# An antibody Fv against a helix-end lysine of a DUF4325 protein

A lysine at the very end of a helix, next to a glutamate and just before a short loop, is the landmark of this site on a DUF4325 domain-containing protein from Neisseriales. The sequence used may be a single domain of that protein, and the binder was an antibody Fv of 223 residues. All structures and all gains or losses in binding described here came from computation, and none was checked by experiment.

Target sequence: MVTISVASKVKEAYTYENGRTVFNAINNEFEKGNDVELSFDGFTVIPSSFANGCFVVLLEKYGFDRIKQNLKIIHSTKQINQMIKSRLEFENVRINQM

Starting design: VH: QVQLQESGPGLVAPSQSLSITCTVSGFSLTLYSVNWVRQPPGKGLEWLGMIFTDEDSSYNSALKSRLSISKDNSKSQVFLKMNSLHTDDTARYYCARIQDRALAYWGQGTTLTVSS VL: DIVLTQSPASLSASVGETVTITCRASGNIDSKLAWYQQKQGKSPQLLVYYASKLADGVPSRFSGSGSGTQYSLKINSLQPEDFGSYYCQHQEGETITFGGGTKLEIK

Here is the predicted structure of the unmutated complex.
């Protein structure tokens, strides 16, 4: 289990590209065979653009079950958790209907 | 479909430098790492290194001082560079994509001969 | 660093025989081992990952087993197309190591 701080990777958790930077950190650990604990310490909200660049890209590569098993969110807020959950659930339904 | 294809100079003199290109299709270099492996004639496989999605790299420690791996995501190309070539560097050079800690997809390889 | 030692270095067998190739790790690798087949003049092809999981399209006559430091690849009812070299492989973090290989020759 490797802990990644969002604040250590980006100064703002706002843009799609900010999301991709955090995606790279998570993906590289997954490719090394590590589970990831992602800390949102220092952030209270994220928009859908960040969630799309990070978590939706992970979903498209690994699938929903792999993310639930191998990624843990910590030091988060209710709004951050709900944004992640809603984006993943919406995109998971869309992908499975294809 | 996932494909990797290596291209290189074929024949190079000792002490010169090697540059080999791996061109990929069917997947994005922004989503998957790529590995380099070589095989001297009649011998086994030797891992050279890998490049991650964020362009960080890891190398075989015995060769690290002579190796550099880079990529261009927009061209779907990964580059292997090796300096100070010896005749012992004669080998077939492969690029391969890792999945679940295994190299699931391989290129056909390109042969490098180091000869005076 | 993990060292992988394969045995035997070479063997000969007849079509229809069952053969076993071994791979010993210098330390516990926790079943994080892959097996590859390489036919002469061809690229390696993945057979087994996580010690015992068959890659897509690999015939069921191939099986991998083992744990800790000792691993095996078994080929039941050897076919002419199984001729070639076999390699084990382990990834520890960002480092990949191959075994020395086993050459399988058909009598």
């Amino acid at each position: 289990m490797v802990t990644i701080s969002v604040a250590s990777k980006v100064k703002e958790a706002y843009t799609y590209e900010n999301g991709r930077t955090v995606f790279n950190a998570i993906n590289n650990e997954f490719e090394k065979g590590n589970d990831v604990e992602l800390s949102f310490d220092g952030f209270t909200v994220i928009p859908s653009s960040f969630a799309n660049g990070c978590f939706v890209v992970l979903l498209e590569k690994y699938g929903f079950d792999r993310i639930k098993q191998n990624l843990k969110i910590i030091h988060s807020t209710k709004q951050i958790n709900q944004m992640i959950k809603s984006r993943l659930e919406f995109e998971n339904v869309r992908i499975n209907q294809m | 479909q996932v494909q990797l294809q290596e291209s290189g100079p074929g024949l190079v003199a000792p002490s010169q430098s090697l540059s080999i290109t791996c061109t990929v299709s069917g997947f994005s270099l922004t989503l998957y790492s790529v590995n380099w492996v070589r095989q001297p004639p009649g011998k086994g496989l030797e891992w050279l290194g890998m490049i991650f999605t964020d362009e960080d790299s890891s190398y075989n420690s015995a060769l690290k001082s002579r190796l550099s791996i880079s990529k261009d995501n927009s061209k779907s190309q990964v580059f292997l560079k090796m300096n100070s070539l010896h005749t012992d560097d004669t080998a077939r050079y492969y690029c391969a994509r890792i999945q679940d800690r295994a190299l699931a997809y391989w290129g056909q390889g390109t042969t490098l001969t180091v000869s005076s | 660093d993990i060292v992988l030692t394969q045995s035997p270095a070479s063997l000969s067998a007849s079509v229809g025989e069952t053969v076993t190739i071994t791979c010993r790790a210098s330390g516990n690798i926790d079943s994080k081992l892959a097996w590859y087949q390489q036919k002469q003049g061809k690229s390696p092809q993945l057979l087994v990952y996580y010690a015992s999981k068959l890659a897509d399209g690999v015939p069921s006559r191939f099986s991998g087993s083992g744990s800790g430091t000792q691993y095996s690849l078994k080929i039941n009812s050897l076919q002419p197309e199984d001729f070639g070299s076999y390699y084990c492989q382990h990834q520890e973090g960002e480092t990949i190591t191959f075994g020395g290989g086993t050459k399988l020759e058909i009598k």

Residues are numbered sequentially along each chain, not by an antibody numbering scheme, and the binder's are marked heavy or light.

In the starting model, the landmark, target Lys32, lay against heavy Phe52 and formed a salt bridge with light Glu94. Its neighbor Glu31 was hydrogen-bonded to heavy Ser33. CDR-H1 and CDR-H2 followed the target helix bearing Arg20, Phe23, Asn24 and Asn28, with CDR-H1 also reaching target Lys61, while heavy Asp100 in CDR-H3 paired with target Arg66.

## CDR-H3, CDR-H1 and CDR-L3

Step 1, heavy R101D, was computed to be strongly unfavorable. Heavy Arg101 had hydrogen-bonded to the backbone of target Lys32 and rested against Gly33, and with aspartate the complex could no longer be modelled reliably. Aspartate is much shorter, cannot donate that bond, and brings negative charge toward a stretch of the target that already holds Glu31 and Asp35. Any of these may have contributed.

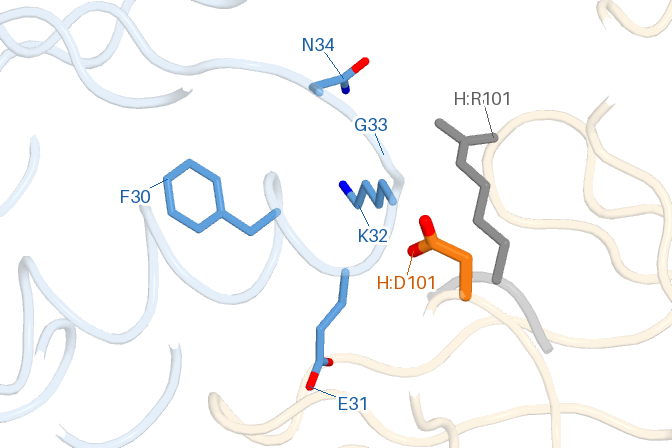
Heavy R101D is laid onto the earlier pose beside target Phe30 to Asn34, with the old side chain gray, the new one orange and the target's residues blue. Here and below, any dashes link polar atoms that lie close in one sampled model; only those that persist from model to model count as bonds in the text.

Step 2 combined heavy L31P with light Q91S, and predicted binding was much weaker. Heavy Leu31 had leaned on target Phe23 and made a backbone hydrogen bond to Lys61, whereas light Gln91 only grazed target Glu31 and Lys32. The variant had no dependable placement. Proline restricts the backbone and could have distorted CDR-H1, but the two mutations were not tested apart.

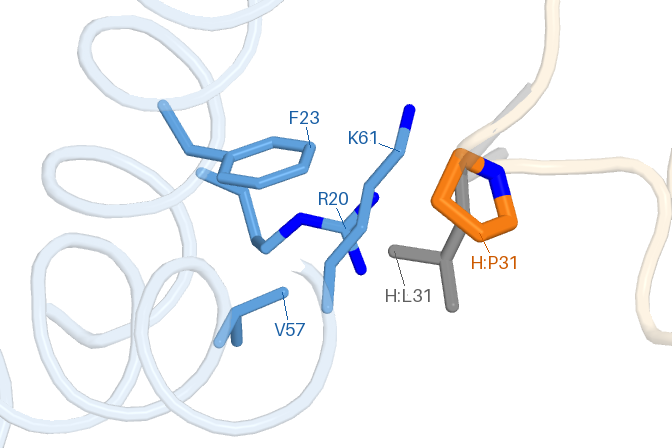
Heavy L31P is laid onto the earlier pose near target Arg20, Phe23, Val57 and Lys61.

In step 3, heavy L31F/F52I came out far behind in the prediction. It put a ring where the leucine had met target Phe23, and removed the ring that lay across target Asn28 and Lys32. The model could not settle on a binding mode, so there were no new contacts to show which change mattered. Keeping both positions hydrophobic was evidently not enough.

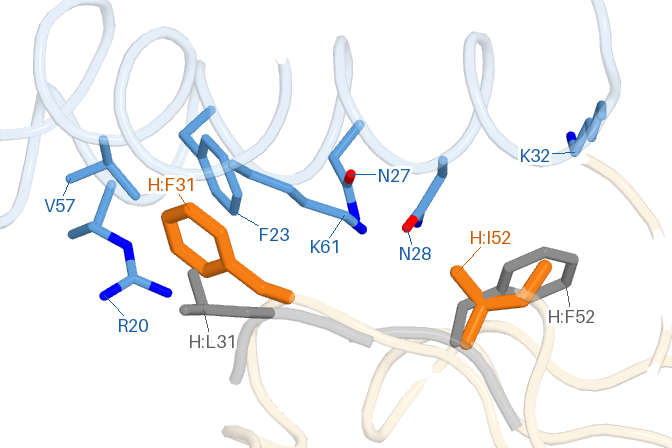
Heavy L31F/F52I is laid onto the earlier pose among target residues including Phe23, Asn28, Lys32 and Lys61.

With light Q91H in step 4, predicted affinity was far lower. The glutamine had been only marginally in contact with target Glu31 and Lys32, yet replacing it left the whole pose uncertain. So small a contact does not explain the loss, though a rigid imidazole may fit poorly where a flexible amide had been.

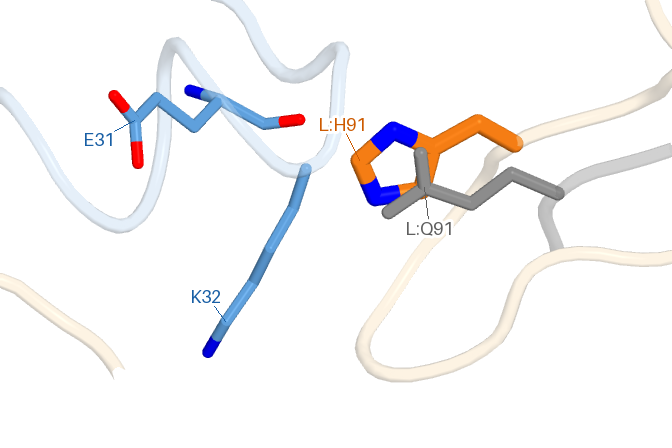
Light Q91H is shown beside target Glu31 and Lys32.

## CDR-H1 and CDR-H2 along the helix

Step 5, heavy T30G/F52Y, was expected to hurt binding. Glycine kept the hydrogen bond that the heavy Thr30 backbone had made to target Arg20. Tyrosine still touched target Asn28 but lost the phenylalanine's contact with Lys32. That loss or a looser CDR-H1 might account for the result, and the pair did not distinguish between them.

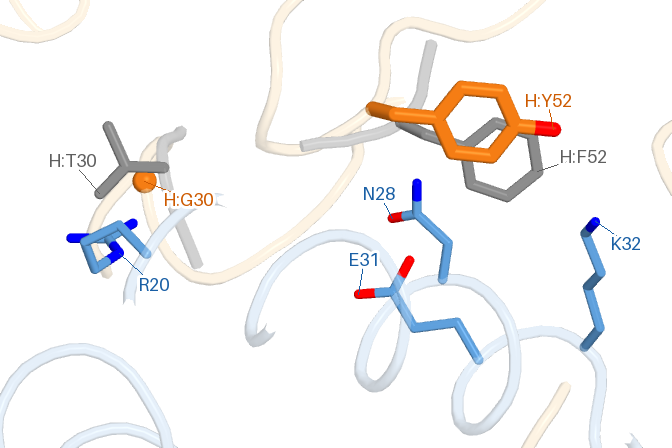
Heavy T30G/F52Y is shown with target Arg20, Asn28, Glu31 and Lys32.

Step 6 joined heavy L31W to light G93F and was computed to be very unfavorable. Large rings replaced the leucine beside target Phe23 and a glycine at the fringe of target Lys32, and no trustworthy complex emerged. Crowding at either spot is plausible. As in step 3, an aromatic at heavy position 31 came with a second mutation and could not be judged alone.

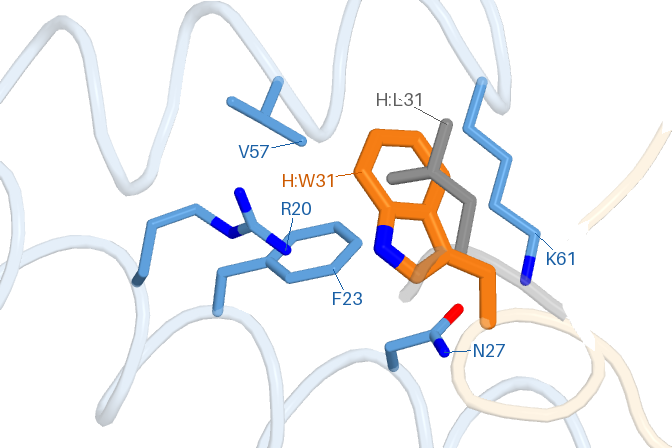
Heavy L31W is shown near target Arg20, Phe23, Asn27, Val57 and Lys61.

Predicted binding was also much weaker in step 7, with heavy D54N. Heavy Asp54 had sat against target Asn24 and hydrogen-bonded to Asn28, and the variant's placement was unreliable. Asparagine is almost the same size and can also hydrogen-bond, so the contacts do not readily explain so large a drop. The carboxylate may be the better acceptor for the target's amide, or it may help shape CDR-H2.

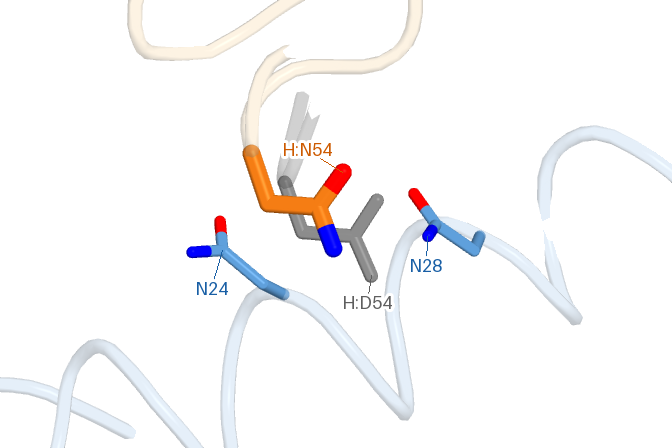
Heavy D54N is shown next to target Asn24 and Asn28.

Step 8, heavy F52S, came out far ahead in the prediction and became the best design so far. Serine kept a contact with target Lys32, gave up the one with Asn28, and the pose shifted. The heavy Leu31 backbone gained a hydrogen bond to target Asn27, heavy Ser33 gained one to the backbone of target Glu31, and heavy Met50 came against target Lys32. In exchange, heavy Thr30 let go of target Arg20, and heavy Thr53 and Asp54 left target Asn24.

A small polar residue probably allowed the Fv to seat itself around the end of the helix in a way the ring had prevented. This fits the earlier variants with bulky isoleucine or tyrosine here, although each carried another mutation.

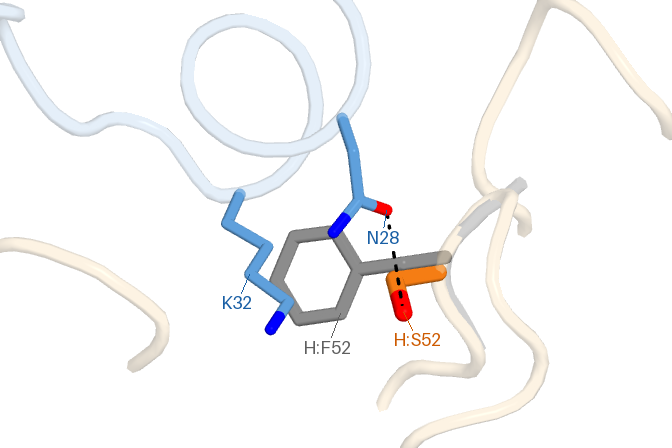
Heavy F52S is shown with target Asn28 and Lys32, with the old binder laid onto the new pose.

## Around target Glu31 and Lys32

In step 9, light E94G gave higher predicted affinity and was carried forward with heavy Ser52. The glutamate's salt bridge and side-chain contact with target Lys32 disappeared, while the hydrogen bond between their backbones, present since the shift, remained. Light Lys32 gained a salt bridge to target Asp35, and light Gln91 now bonded to the backbone of target Glu31 and lay against target Lys32.

The heavy chain gave up a little: Ser33 lost its bond to the backbone of target Glu31, Thr53 its contact with that residue, and Ser52 its contact with target Lys32. An exposed salt bridge is often worth little because water competes for both charges, and removing this one may have let the light chain approach more closely.

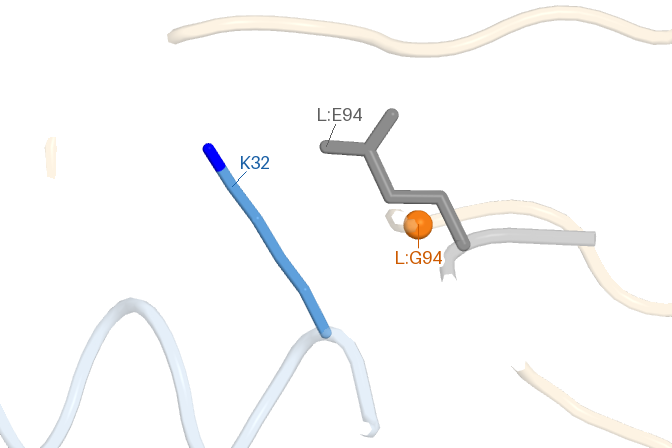
Light E94G is shown beside target Lys32.

Step 10, heavy L31I/I98N, was expected to help and was added to the best design so far. Heavy Ile31 kept the backbone bonds to target Asn27 and Lys61, while its side chain rested on Lys61 instead of Phe23. Heavy Ile98 had hardly reached target Glu31, but asparagine hydrogen-bonded to it, and an amide is a natural partner for a carboxylate. Heavy Ser33 and Thr53 recovered their lost contacts with target Glu31, and the heavy Asp54 backbone gained a bond to target Asn28. The credit belongs to the pair, since neither mutation was tried alone.

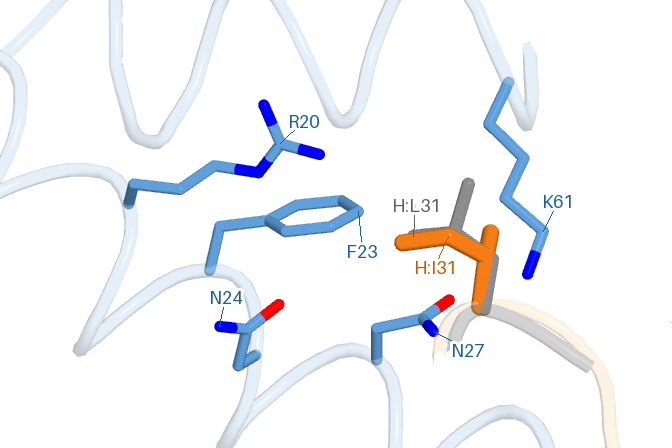
Heavy L31I is shown with target Arg20, Phe23, Asn24, Asn27 and Lys61.

Light G93N, in step 11, left predicted binding essentially unchanged and was not kept. The glycine backbone already bonded to target Asn34 and to the backbone of target Lys32. Asparagine preserved both interactions and added a side-chain bond to Asn34, which may have done little more than replace a bond to water.

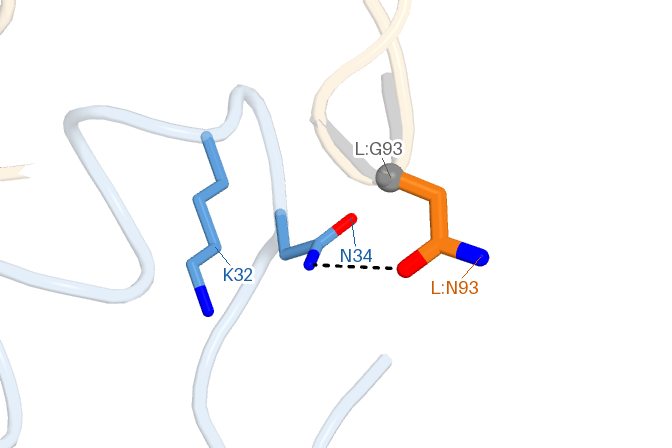
Light G93N is shown with target Lys32 and Asn34.

Step 12, light G93D, likewise came out about level in the prediction and was set aside. Aspartate kept the same backbone bonds and also reached target Asn34 with its side chain, while heavy Asn98 switched from the side chain of target Glu31 to its backbone. Together these steps suggest that light position 93 works mainly through its backbone and tolerates a small polar side chain.

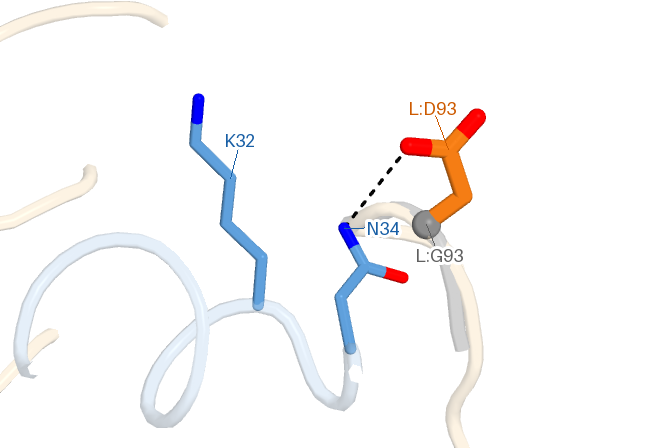
Light G93D is shown with target Lys32 and Asn34.

## The Gly33 loop and the Lys61 to Asn70 face

For step 13, heavy R101L with light Y50I was computed to be roughly neutral, and the best design so far stood. By now heavy Arg101 bonded to the backbones of target Gly33 and Asn34 and formed a salt bridge with Asp35. Leucine lost these polar links but lay against target Gly33 and Arg66. Light Ile50 kept the tyrosine's contact with target Arg66, without its hydrogen bond to Asn70.

Elsewhere, light Lys32 gained a bond to the backbone of target Gly33, and heavy Asn98 gained one to the backbone of Glu31. Light Gln91 lost its hold on target Glu31 and Lys32, and heavy Met50 left target Lys32. Nonpolar contact and the new bonds may have offset the losses.

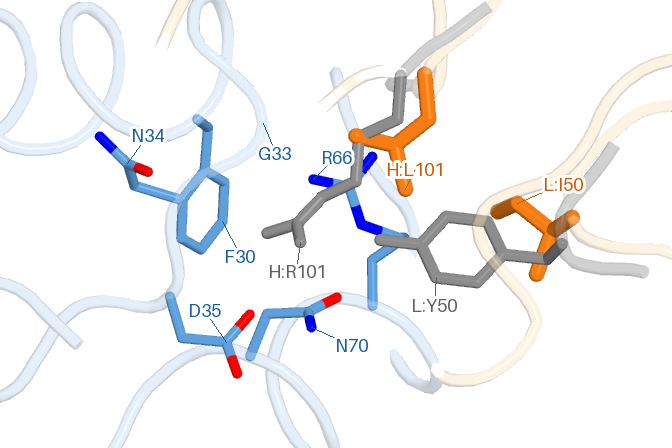
Heavy R101L and light Y50I are shown with target residues including Gly33, Asp35, Arg66 and Asn70.

Step 14, light Q91N, lowered predicted affinity. Glutamine had bonded to the backbone of target Glu31 and fitted against Lys32 and Gly33. Asparagine, a methylene shorter, lost the bond and only brushed those two residues. The bond from heavy Asn98 to target Glu31 and the salt bridge from light Lys32 to target Asp35 went too. With histidine also unfavorable earlier, the position seems to need both reach and flexibility.

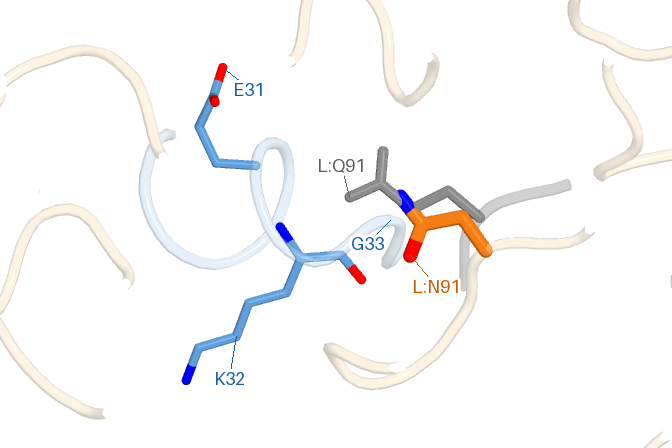
Light Q91N is shown with target Glu31, Lys32 and Gly33.

In step 15, heavy R101A with light Y50L came out behind in the prediction. Alanine scarcely met target Gly33 and leucine scarcely met Arg66, so the polar bonds of the arginine and tyrosine were lost with little to replace them. The backbone bonds gained in step 13 reappeared, but heavy Ser33, Thr53 and Asn98 each lost an interaction with target Glu31. The contrast with that step suggests that these two positions together need to keep this surface covered.

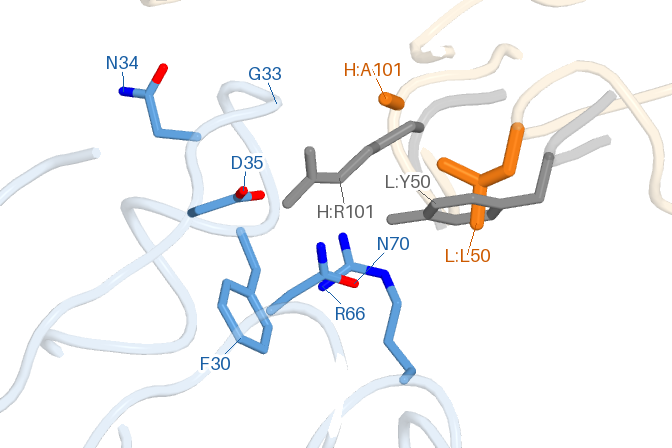
Heavy R101A and light Y50L are shown with target residues including Gly33, Asp35, Arg66 and Asn70.

Step 16, heavy Y32D, made predicted binding weaker. The tyrosine had lain against target Lys61. Aspartate formed a salt bridge with that lysine but also sat close to the negative charge of target Glu31. Repulsion and the loss of the ring probably outweighed the new ion pair.

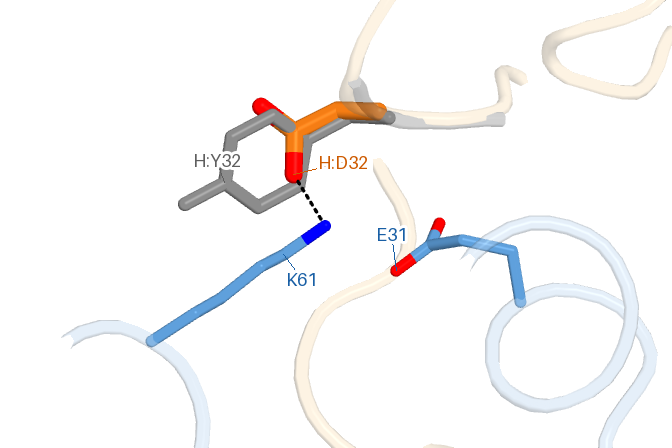
Heavy Y32D is shown with target Glu31 and Lys61.

## The whole interface

The best design overall was the one from step 10, carrying heavy L31I/F52S/I98N and light E94G. Its predicted binding was much stronger than that of the starting design, and its interface was modelled with confidence.

Final design: VH: QVQLQESGPGLVAPSQSLSITCTVSGFSLTIYSVNWVRQPPGKGLEWLGMISTDEDSSYNSALKSRLSISKDNSKSQVFLKMNSLHTDDTARYYCARNQDRALAYWGQGTTLTVSS VL: DIVLTQSPASLSASVGETVTITCRASGNIDSKLAWYQQKQGKSPQLLVYYASKLADGVPSRFSGSGSGTQYSLKINSLQPEDFGSYYCQHQEGGTITFGGGTKLEIK

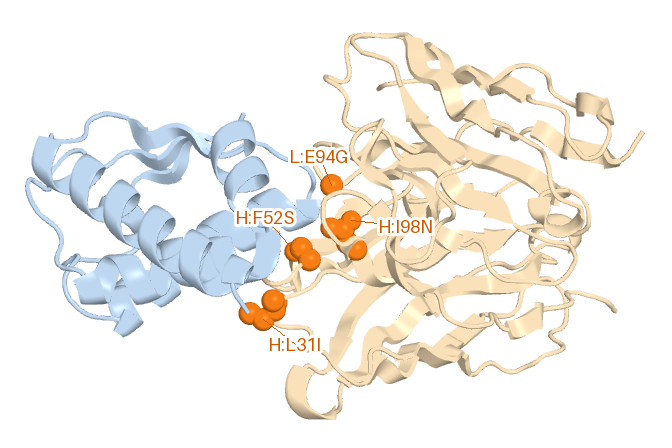
The whole final complex is shown with the target pale blue, the binder pale orange and the side chains that differ from the start as orange spheres.

The predictions favor a binder that surrounds target Glu31 and Lys32 and hydrogen-bonds to their backbones. Around Glu31 they favor neutral donors: heavy Ser33, heavy Asn98 and a full-length glutamine at light position 91. Around Lys32 they favor making room, with serine at heavy position 52 and glycine at light position 94. In the final model, heavy Met50 lay against that lysine, heavy Asp56 paired with its charge, and light Gly93 and Gly94 held its backbone.

At the edges, the predictions favor aspartate at heavy position 54 for target Asn28, and heavy Ile31 and Tyr32 against target Lys61. Target Asp35 was met by light Lys32 and heavy Arg101, and target Arg66 by heavy Asp100 and light Tyr50. Leucine at heavy position 101 with isoleucine at light position 50 was computed to serve about equally well.

The predictions argue against an acid at heavy position 32 or 101, bulk at heavy position 52, and a shorter or more rigid residue at light position 91. Proline and aromatics at heavy position 31 are suspect, though they were tried only in pairs. An extra salt bridge or exposed hydrogen bond did not in itself raise predicted affinity, and close fit around the end of the helix appeared to matter more.